# Fitting a Minibinder to the Helices of an HPt Domain

A helical surface that mixes leucines, very small residues and charged side chains poses a chemical problem. A partner must cover the nonpolar patches and follow the contour of the helices, while compensating any polar group that it cuts off from water. Here the surface belongs to an HPt domain-containing protein from Thermodesulfobacteriota, and the partner is an 85-residue minibinder. All structures and binding outcomes below come from computation rather than experiment.

Target sequence: MADLQWNRDFALEQTGGDEELLEELLELFTISSAGDLEELKAAVAAEDPEEVIKAAHSIKGASASLGIEAIRELALAMEEDARQGSIGVARSRLAELEDLLALVQRI

Starting binder: MPEIDLNEVAKELFKLEKKYAKKGKGVEYKYKGWTFYAGPWKDKDGVWFTVYIRDPNGEWKDPVEILVASEENVEELKRKIRERV

Predicted complex (target, then binder):
Amino acid sequence: MADLQWNRDFALEQTGGDEELLEELLELFTISSAGDLEELKAAVAAEDPEEVIKAAHSIKGASASLGIEAIRELALAMEEDARQGSIGVARSRLAELEDLLALVQRI
Amino acid sequence: MPEIDLNEVAKELFKLEKKYAKKGKGVEYKYKGWTFYAGPWKDKDGVWFTVYIRDPNGEWKDPVEILVASEENVEELKRKIRERV
């Protein structure tokens, strides 16, 4: 089972201690990252590293801002690999990313 | 729909981020019914700035991320905000 490695204290600090705002931002993350995941799937199918970079970077930034370390690290790995012209990490770990994103909906 | 002066918004967000980045605190900036929540974070590449955007109707737009490094990043921030508004 995947572990989000979520730094809740960091995420809460981003909102100035506002727990309701944090909940709203987590909901926004799940909606926004679902769209990014679809773009990532399309980029892998098209074997298009530039589109992998764009989608992975968006997921990385959103997860980093909310302290979701497992997603941030996976998205970073996909982005770095795509900057080298490879989609291998994105292709091989796409299912893992999808599982991690689904876990955010439960927190 | 009121026109947003992206130069003013971007400069205020970078000014607030520079003031609060070392404290790890997010900041709020309101402009003509829009609300921007800006939070600094960092990784091996440097200091990043994530901007959450809420329109005057209370609807969230896709957030934007930018590496806080240079004046060129202000233009990229303006472009990303323009795409959401």

The starting binder has no reliably predicted position on the target. Each round makes one or more changes to the running best and is judged against it.

## The first strand

Round 1 makes the change E28K, giving a better predicted binder. The charge on this side chain in the binder's first strand turns from negative to positive, but the lysine forms no lasting contact with the target, so the contacts do not explain the gain. E28K is carried forward.

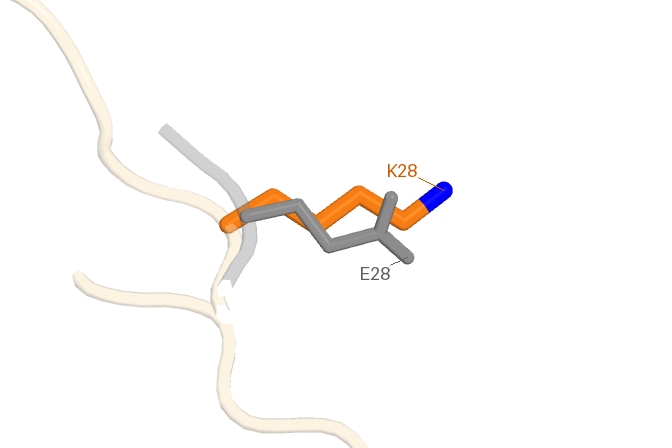
Binder change E28K, with no target residue near enough to draw; close-ups show the old side chain in gray, the new one in orange and any target residues in blue. These views use one predicted model apiece and draw its polar contacts as dashes; the discussion ignores those that don't recur across predictions.

## The second and fourth strands

Round 2 combines G39L+E65Q, and the result is a far better predicted binder. On the second strand, glycine only grazes target Q14 and S65, whereas leucine supplies a side chain that rests against Q14. On the fourth, glutamate skims target H57, S58, G61 and A62, whereas glutamine settles against H57 and G61. The backbone of binder K42 also gains a hydrogen bond to target R72.

Both changes plausibly tighten the fit, but this round cannot divide the credit. Both join the running best.

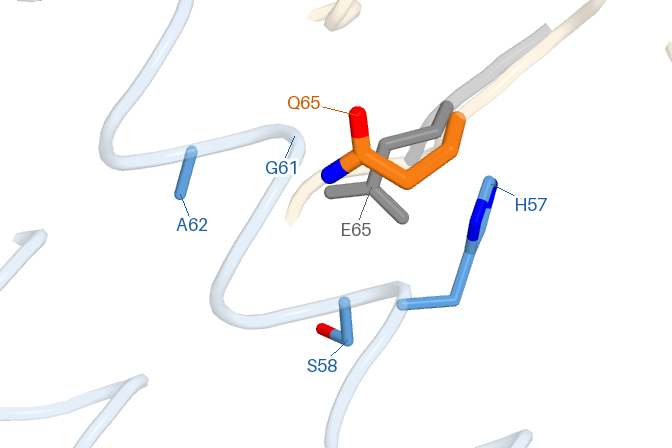
Binder change E65Q beside target H57, S58, G61 and A62.

Round 3 applies the reversal Q65E and yields a poorer predicted binder. Close packing against target H57 and G61 gives way to glancing contact, and binder W41 loses target H57, although binder L39 gains target S65. This single change shows that glutamine contributes in its own right. The two side chains are nearly the same size, so a likely reason is that a neutral amide is cheaper to remove from water than a carboxylate. Binder Q65 stays.

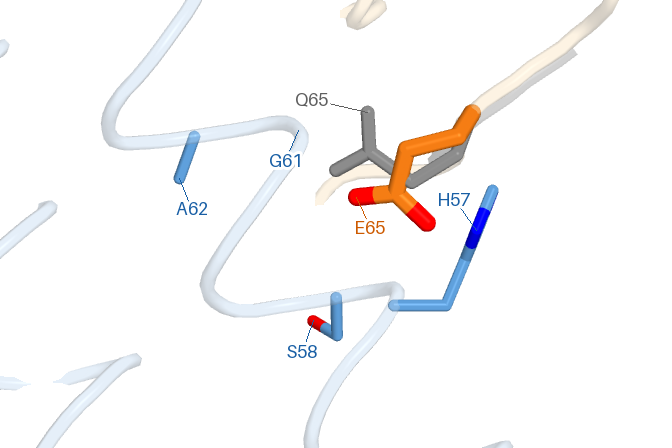
Binder change Q65E with target H57, S58, G61 and A62.

In round 4, W41Y+Q65S makes a poorer predicted binder. Binder W41, on the second strand, lies across target H57, K60, G61, A64 and S65, while the smaller tyrosine covers only G61, A64 and S65. Serine at binder position 65 scarcely reaches target H57 and G61. Binder T50 gains packing against target G61, but each substitution gives up coverage, and either could account for the decline. Neither is kept.

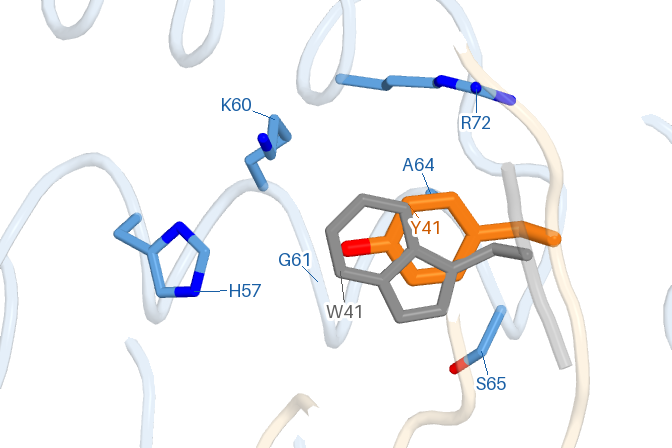
Binder change W41Y among target H57, K60, G61, A64, S65 and R72.

## The first helix and a loop

With E8A+N57E, round 5 produces a poorer predicted binder. Binder position 8 lies in the first helix and position 57 in a loop, and neither holds a contact with the target before or after. Binder W41 loses its packing against target H57, but how these changes lead to the result is unclear. The pair is discarded.

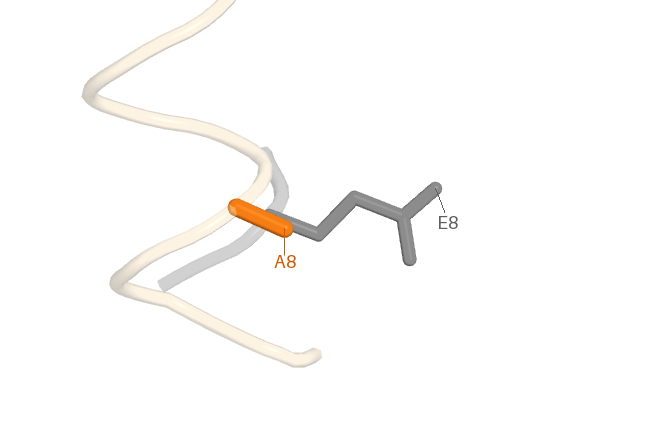
Binder change E8A, with no target residue close enough to show.

## Across the face of the sheet

Round 6 introduces L39Y+K61F, creating a far poorer predicted binder. Where binder L39 rests on target Q14, tyrosine also reaches target T15 and L25. Binder loop position 61 only brushes target L28 as either lysine or phenylalanine, and binder W41 again loses target H57. The tyrosine ring may be too bulky for the sheet to sit well, although the loop change could also be responsible. Touching more of the target need not mean fitting it better, and the running best stands.

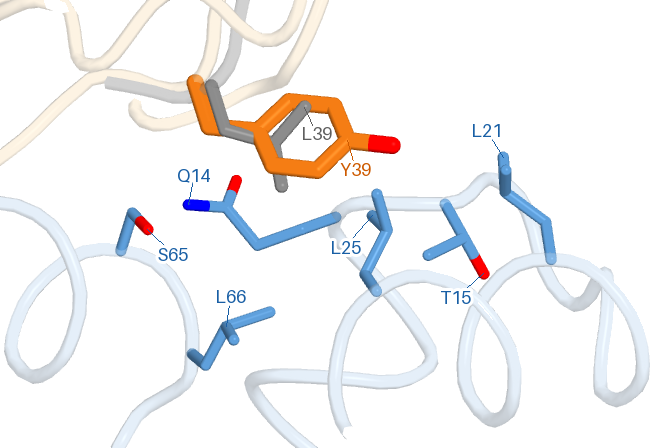
Binder change L39Y with target Q14, T15, L21, L25, S65 and L66.

In round 7, T50W alone gives a far poorer predicted binder. Binder T50, on the third strand, hydrogen-bonds to the backbone of target G61. Tryptophan trades that bond for packing against target S58, G61, A62 and S65. Elsewhere, the backbone of binder G26 gains hydrogen bonding to target Q14, and binder L39 meets target S65.

Against these gains, binder Y52 and W60 lose their respective hydrogen bonds to target S65 and E24, and binder Q65 leaves target G61. A glycine leaves the helix backbone accessible to a short hydroxyl side chain, and a large ring in that space probably shifts the surrounding interface. Threonine is retained.

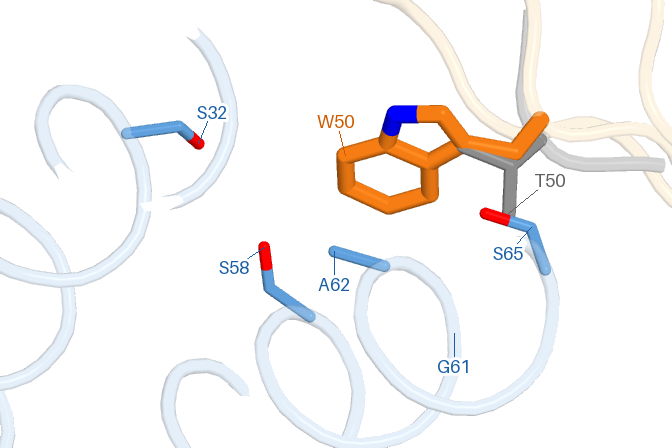
Binder change T50W with target S32, S58, G61, A62 and S65.

Round 8 tests D43I, and the design is a far poorer predicted binder. Binder D43, on the second strand, forms a salt bridge with target K60. Isoleucine has no charge to offer the lysine and makes no persistent contact. The hydrogen bond from the binder K42 backbone to target R72 also disappears, suggesting that the charge pair helps hold this stretch of strand in place. Aspartate stays.

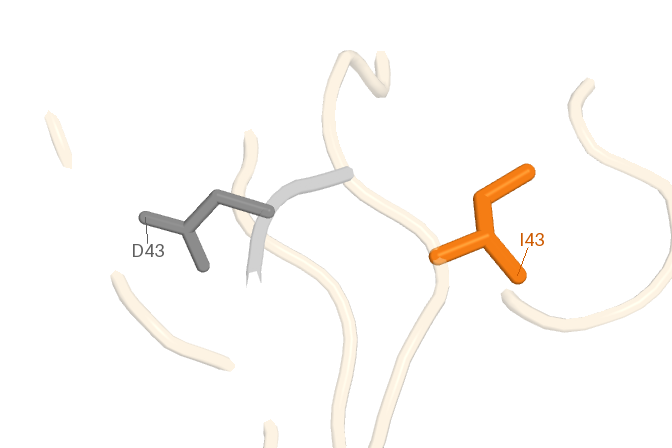
Binder change D43I, with the old binder laid onto the new pose and no target residue near enough to draw.

L39P, in round 9, results in a far poorer predicted binder. Proline keeps leucine's contact with target Q14 and adds target S65. Binder Y37 gains packing against target T15 and hydrogen bonds to the backbones of target Q14 and T15, while binder W60 loses its packing against target E24. Proline lacks a backbone amide hydrogen and restricts the chain's angles, so a distorted second strand is a reasonable explanation. Leucine remains.

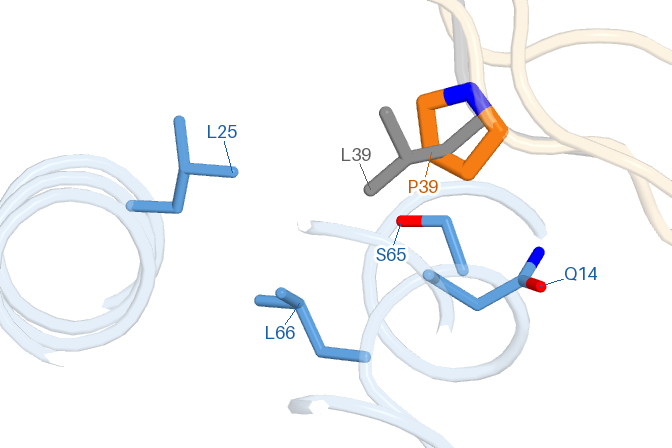
Binder change L39P beside target Q14, L25, S65 and L66.

## Around the contact surface

Round 10 pairs I4L+V64L and delivers a better predicted binder. Neither binder position 4, in a loop, nor position 64, on the fourth strand, steadily touches the target with either side chain. Binder L39, however, now packs against target S65 as well as Q14. These conservative changes may adjust the binder's own packing and so alter how the sheet is presented, though their separate effects are unknown. Both are carried forward.

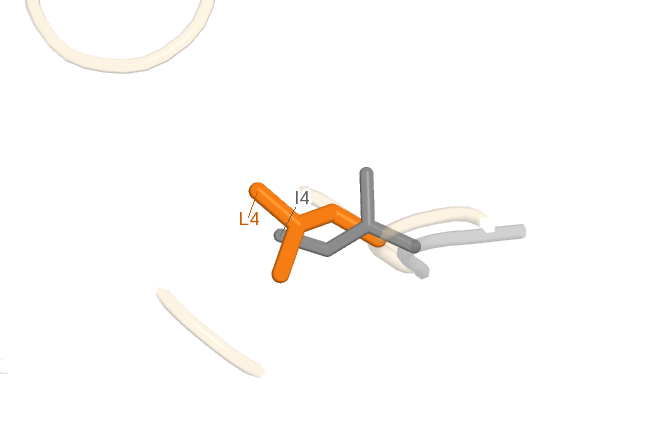
Binder change I4L, with no target residue within drawing distance.

## Along the strands and adjoining loops

Round 11 makes L39Q+K61R, a far poorer predicted binder. Glutamine at binder position 39 keeps target Q14 but loses target S65. Arginine at binder position 61, like lysine, hardly meets target L28, and binder W41 gains a hydrogen bond to the backbone of target G61. The pairing prevents firm blame, but the variants at binder position 39 are consistent with a preference for a medium-sized, nonpolar residue that suits a strand. Both changes are dropped.

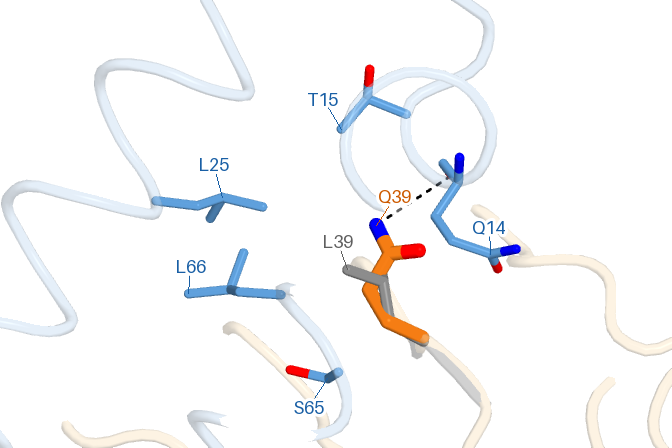
Binder change L39Q with target Q14, T15, L25, S65 and L66.

In round 12, P40H+W48S gives a poorer predicted binder. On the second strand, histidine preserves proline's packing and backbone hydrogen bond to target Q14, and adds a side-chain bond to Q14 and packing against target F10. On the third, serine forfeits tryptophan's contact with target H57. Binder Q65 gains packing against target S58, while binder T50 loses it against target S65. Losing the tryptophan may outweigh what histidine adds, but neither change is tested alone. The running best is unchanged.

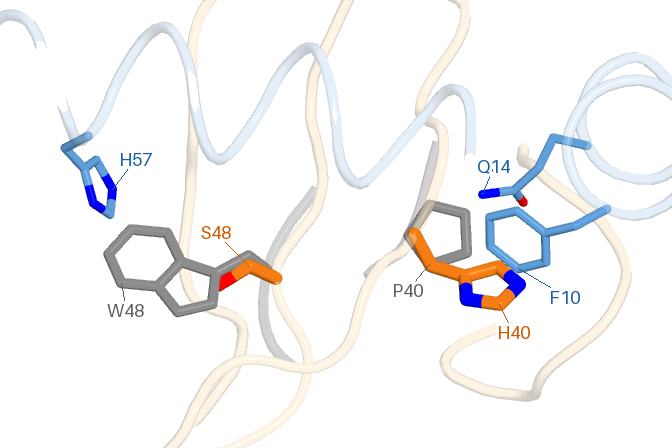
Binder changes P40H+W48S with target F10, Q14 and H57.

Round 13 brings Y52R+Q65R, and the outcome is a far poorer predicted binder. Binder Y52, on the third strand, lies against target L25 and L28 and hydrogen-bonds to target S65. Arginine keeps these contacts, reaches target L66 and bonds to the backbone of target A62. At binder position 65, glutamine packs against target H57 and G61 and bonds to the backbone of target S58. Arginine there packs against and bonds to H57 and S58, but leaves G61.

Meanwhile, binder K42 loses its bond to target R72, and binder T50 and W60 lose packing against target S65 and L21, respectively. Long, charged side chains may be costly to bury here and may displace their neighbors. Neither arginine is kept.

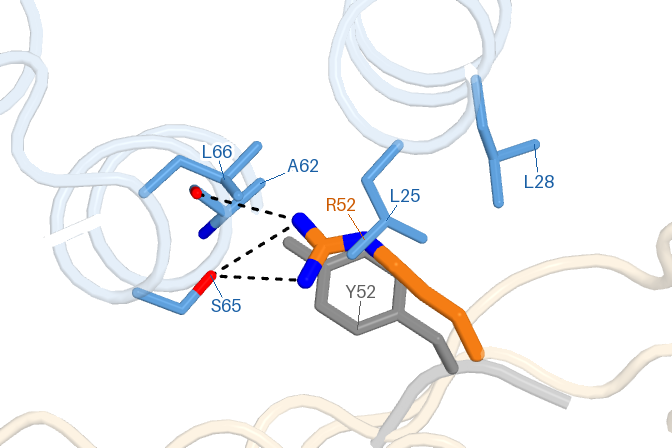
Binder change Y52R among target L25, L28, A62, S65 and L66.

## The end of the second strand

With D43N+D62N, round 14 yields a far poorer predicted binder. Asparagine resembles aspartate in shape but lacks its charge, and at binder position 43 the salt bridge to target K60 fades to a marginal contact. Binder loop position 62 only grazes target S32 in both forms. Together with round 8, this points to the missing salt bridge, although D62N may contribute. Both aspartates stay.

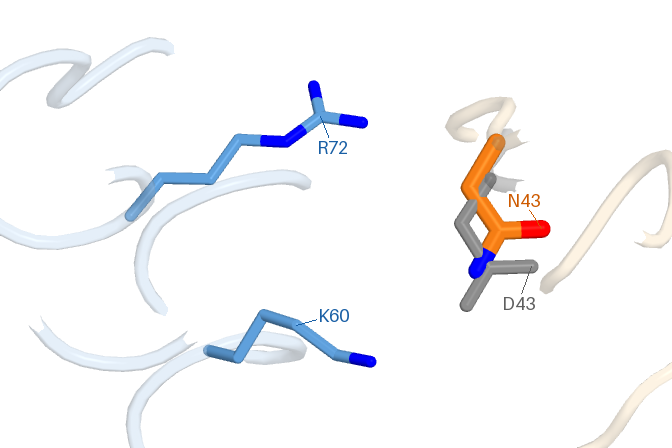
Binder change D43N near target K60 and R72.

Round 15 tries K42T+D43H, which is a poorer predicted binder. Threonine at binder position 42 keeps the hydrogen bond to target R72, as a backbone interaction allows. Histidine at binder position 43 exchanges the salt bridge to target K60 for packing against target L76, and binder K44 forms a salt bridge with target E80. These new contacts may partly compensate, which would fit a milder decline than with isoleucine or asparagine. The pair is not adopted.

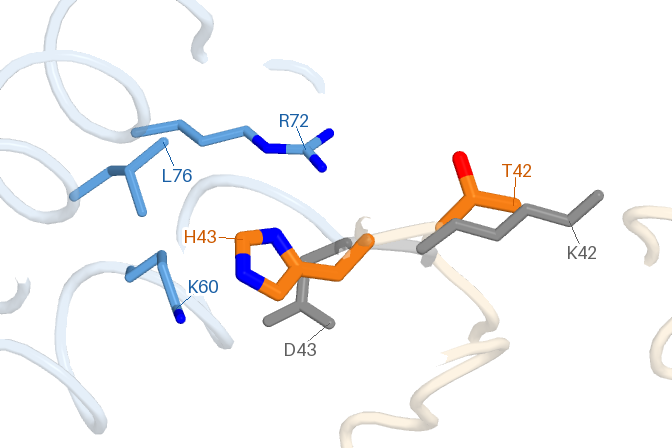
Binder changes K42T+D43H with target K60, R72 and L76.

## A loop and the second helix

In round 16, G26S+N73Q produces a better predicted binder. Binder G26, in a loop, makes only faint contact with target Q14, whereas serine hydrogen-bonds to that residue's backbone. Binder position 73, in the second helix, has no steady target contact before or after, and binder P40 loses its packing against target Q14. A small hydroxyl side chain finding a backbone partner is a plausible source of the gain, but its effect is not isolated. Both changes are kept.

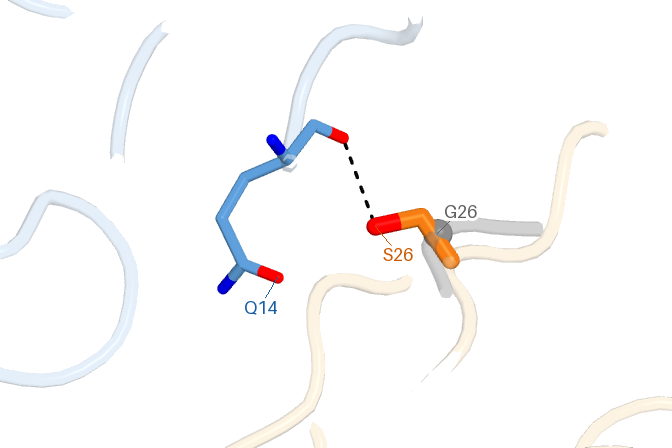
Binder change G26S beside target Q14.

## The whole interface

The overall best design is that of round 16, which carries I4L+G26S+E28K+G39L+V64L+E65Q+N73Q. It is a far better predicted binder than the start, and its interface is modelled with confidence.

Final binder: MPELDLNEVAKELFKLEKKYAKKGKSVKYKYKGWTFYALPWKDKDGVWFTVYIRDPNGEWKDPLQILVASEEQVEELKRKIRERV

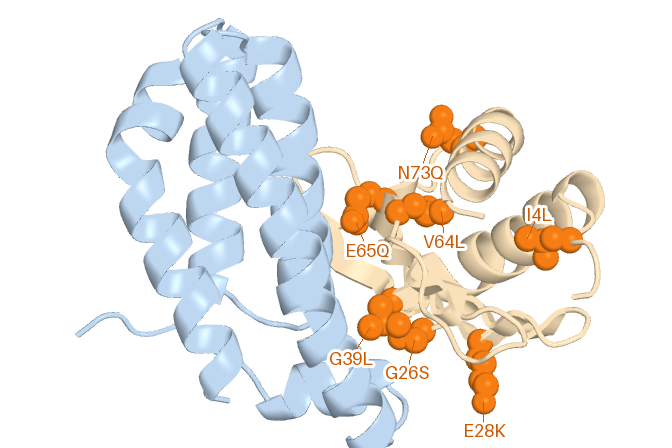
The final complex, with the target in pale blue, the binder in pale orange and side chains that differ from the start as orange spheres.

The predictions favor a sheet whose side chains are sized to the helix around target G61 and S65. This means a broad tryptophan at binder position 41, a small hydrogen-bonding threonine at 50, a neutral glutamine at 65, and a leucine at 39 spanning target Q14 and S65. Binder W48 covers target H57, while binder Y37, Y52 and W60 lay aromatic rings over the patch formed by target L21, L25 and L28.

Around this packing, the predictions favor a negative charge at binder position 43 facing target K60. The modelled interface also uses backbone hydrogen bonds from binder P40 and K42 to target Q14 and R72, respectively, and a bond from binder S26 to the backbone of target Q14.

The clearest things to avoid in the binder, each tested alone, are a bulky ring at 50, proline at 39, glutamate at 65 and a nonpolar replacement for D43. Paired changes also caution against shrinking W41 or W48, placing tyrosine or glutamine at 39, and putting arginine at 52 or 65. On this target, the predictions generally favor preserving the existing fit over adding contacts that disturb it.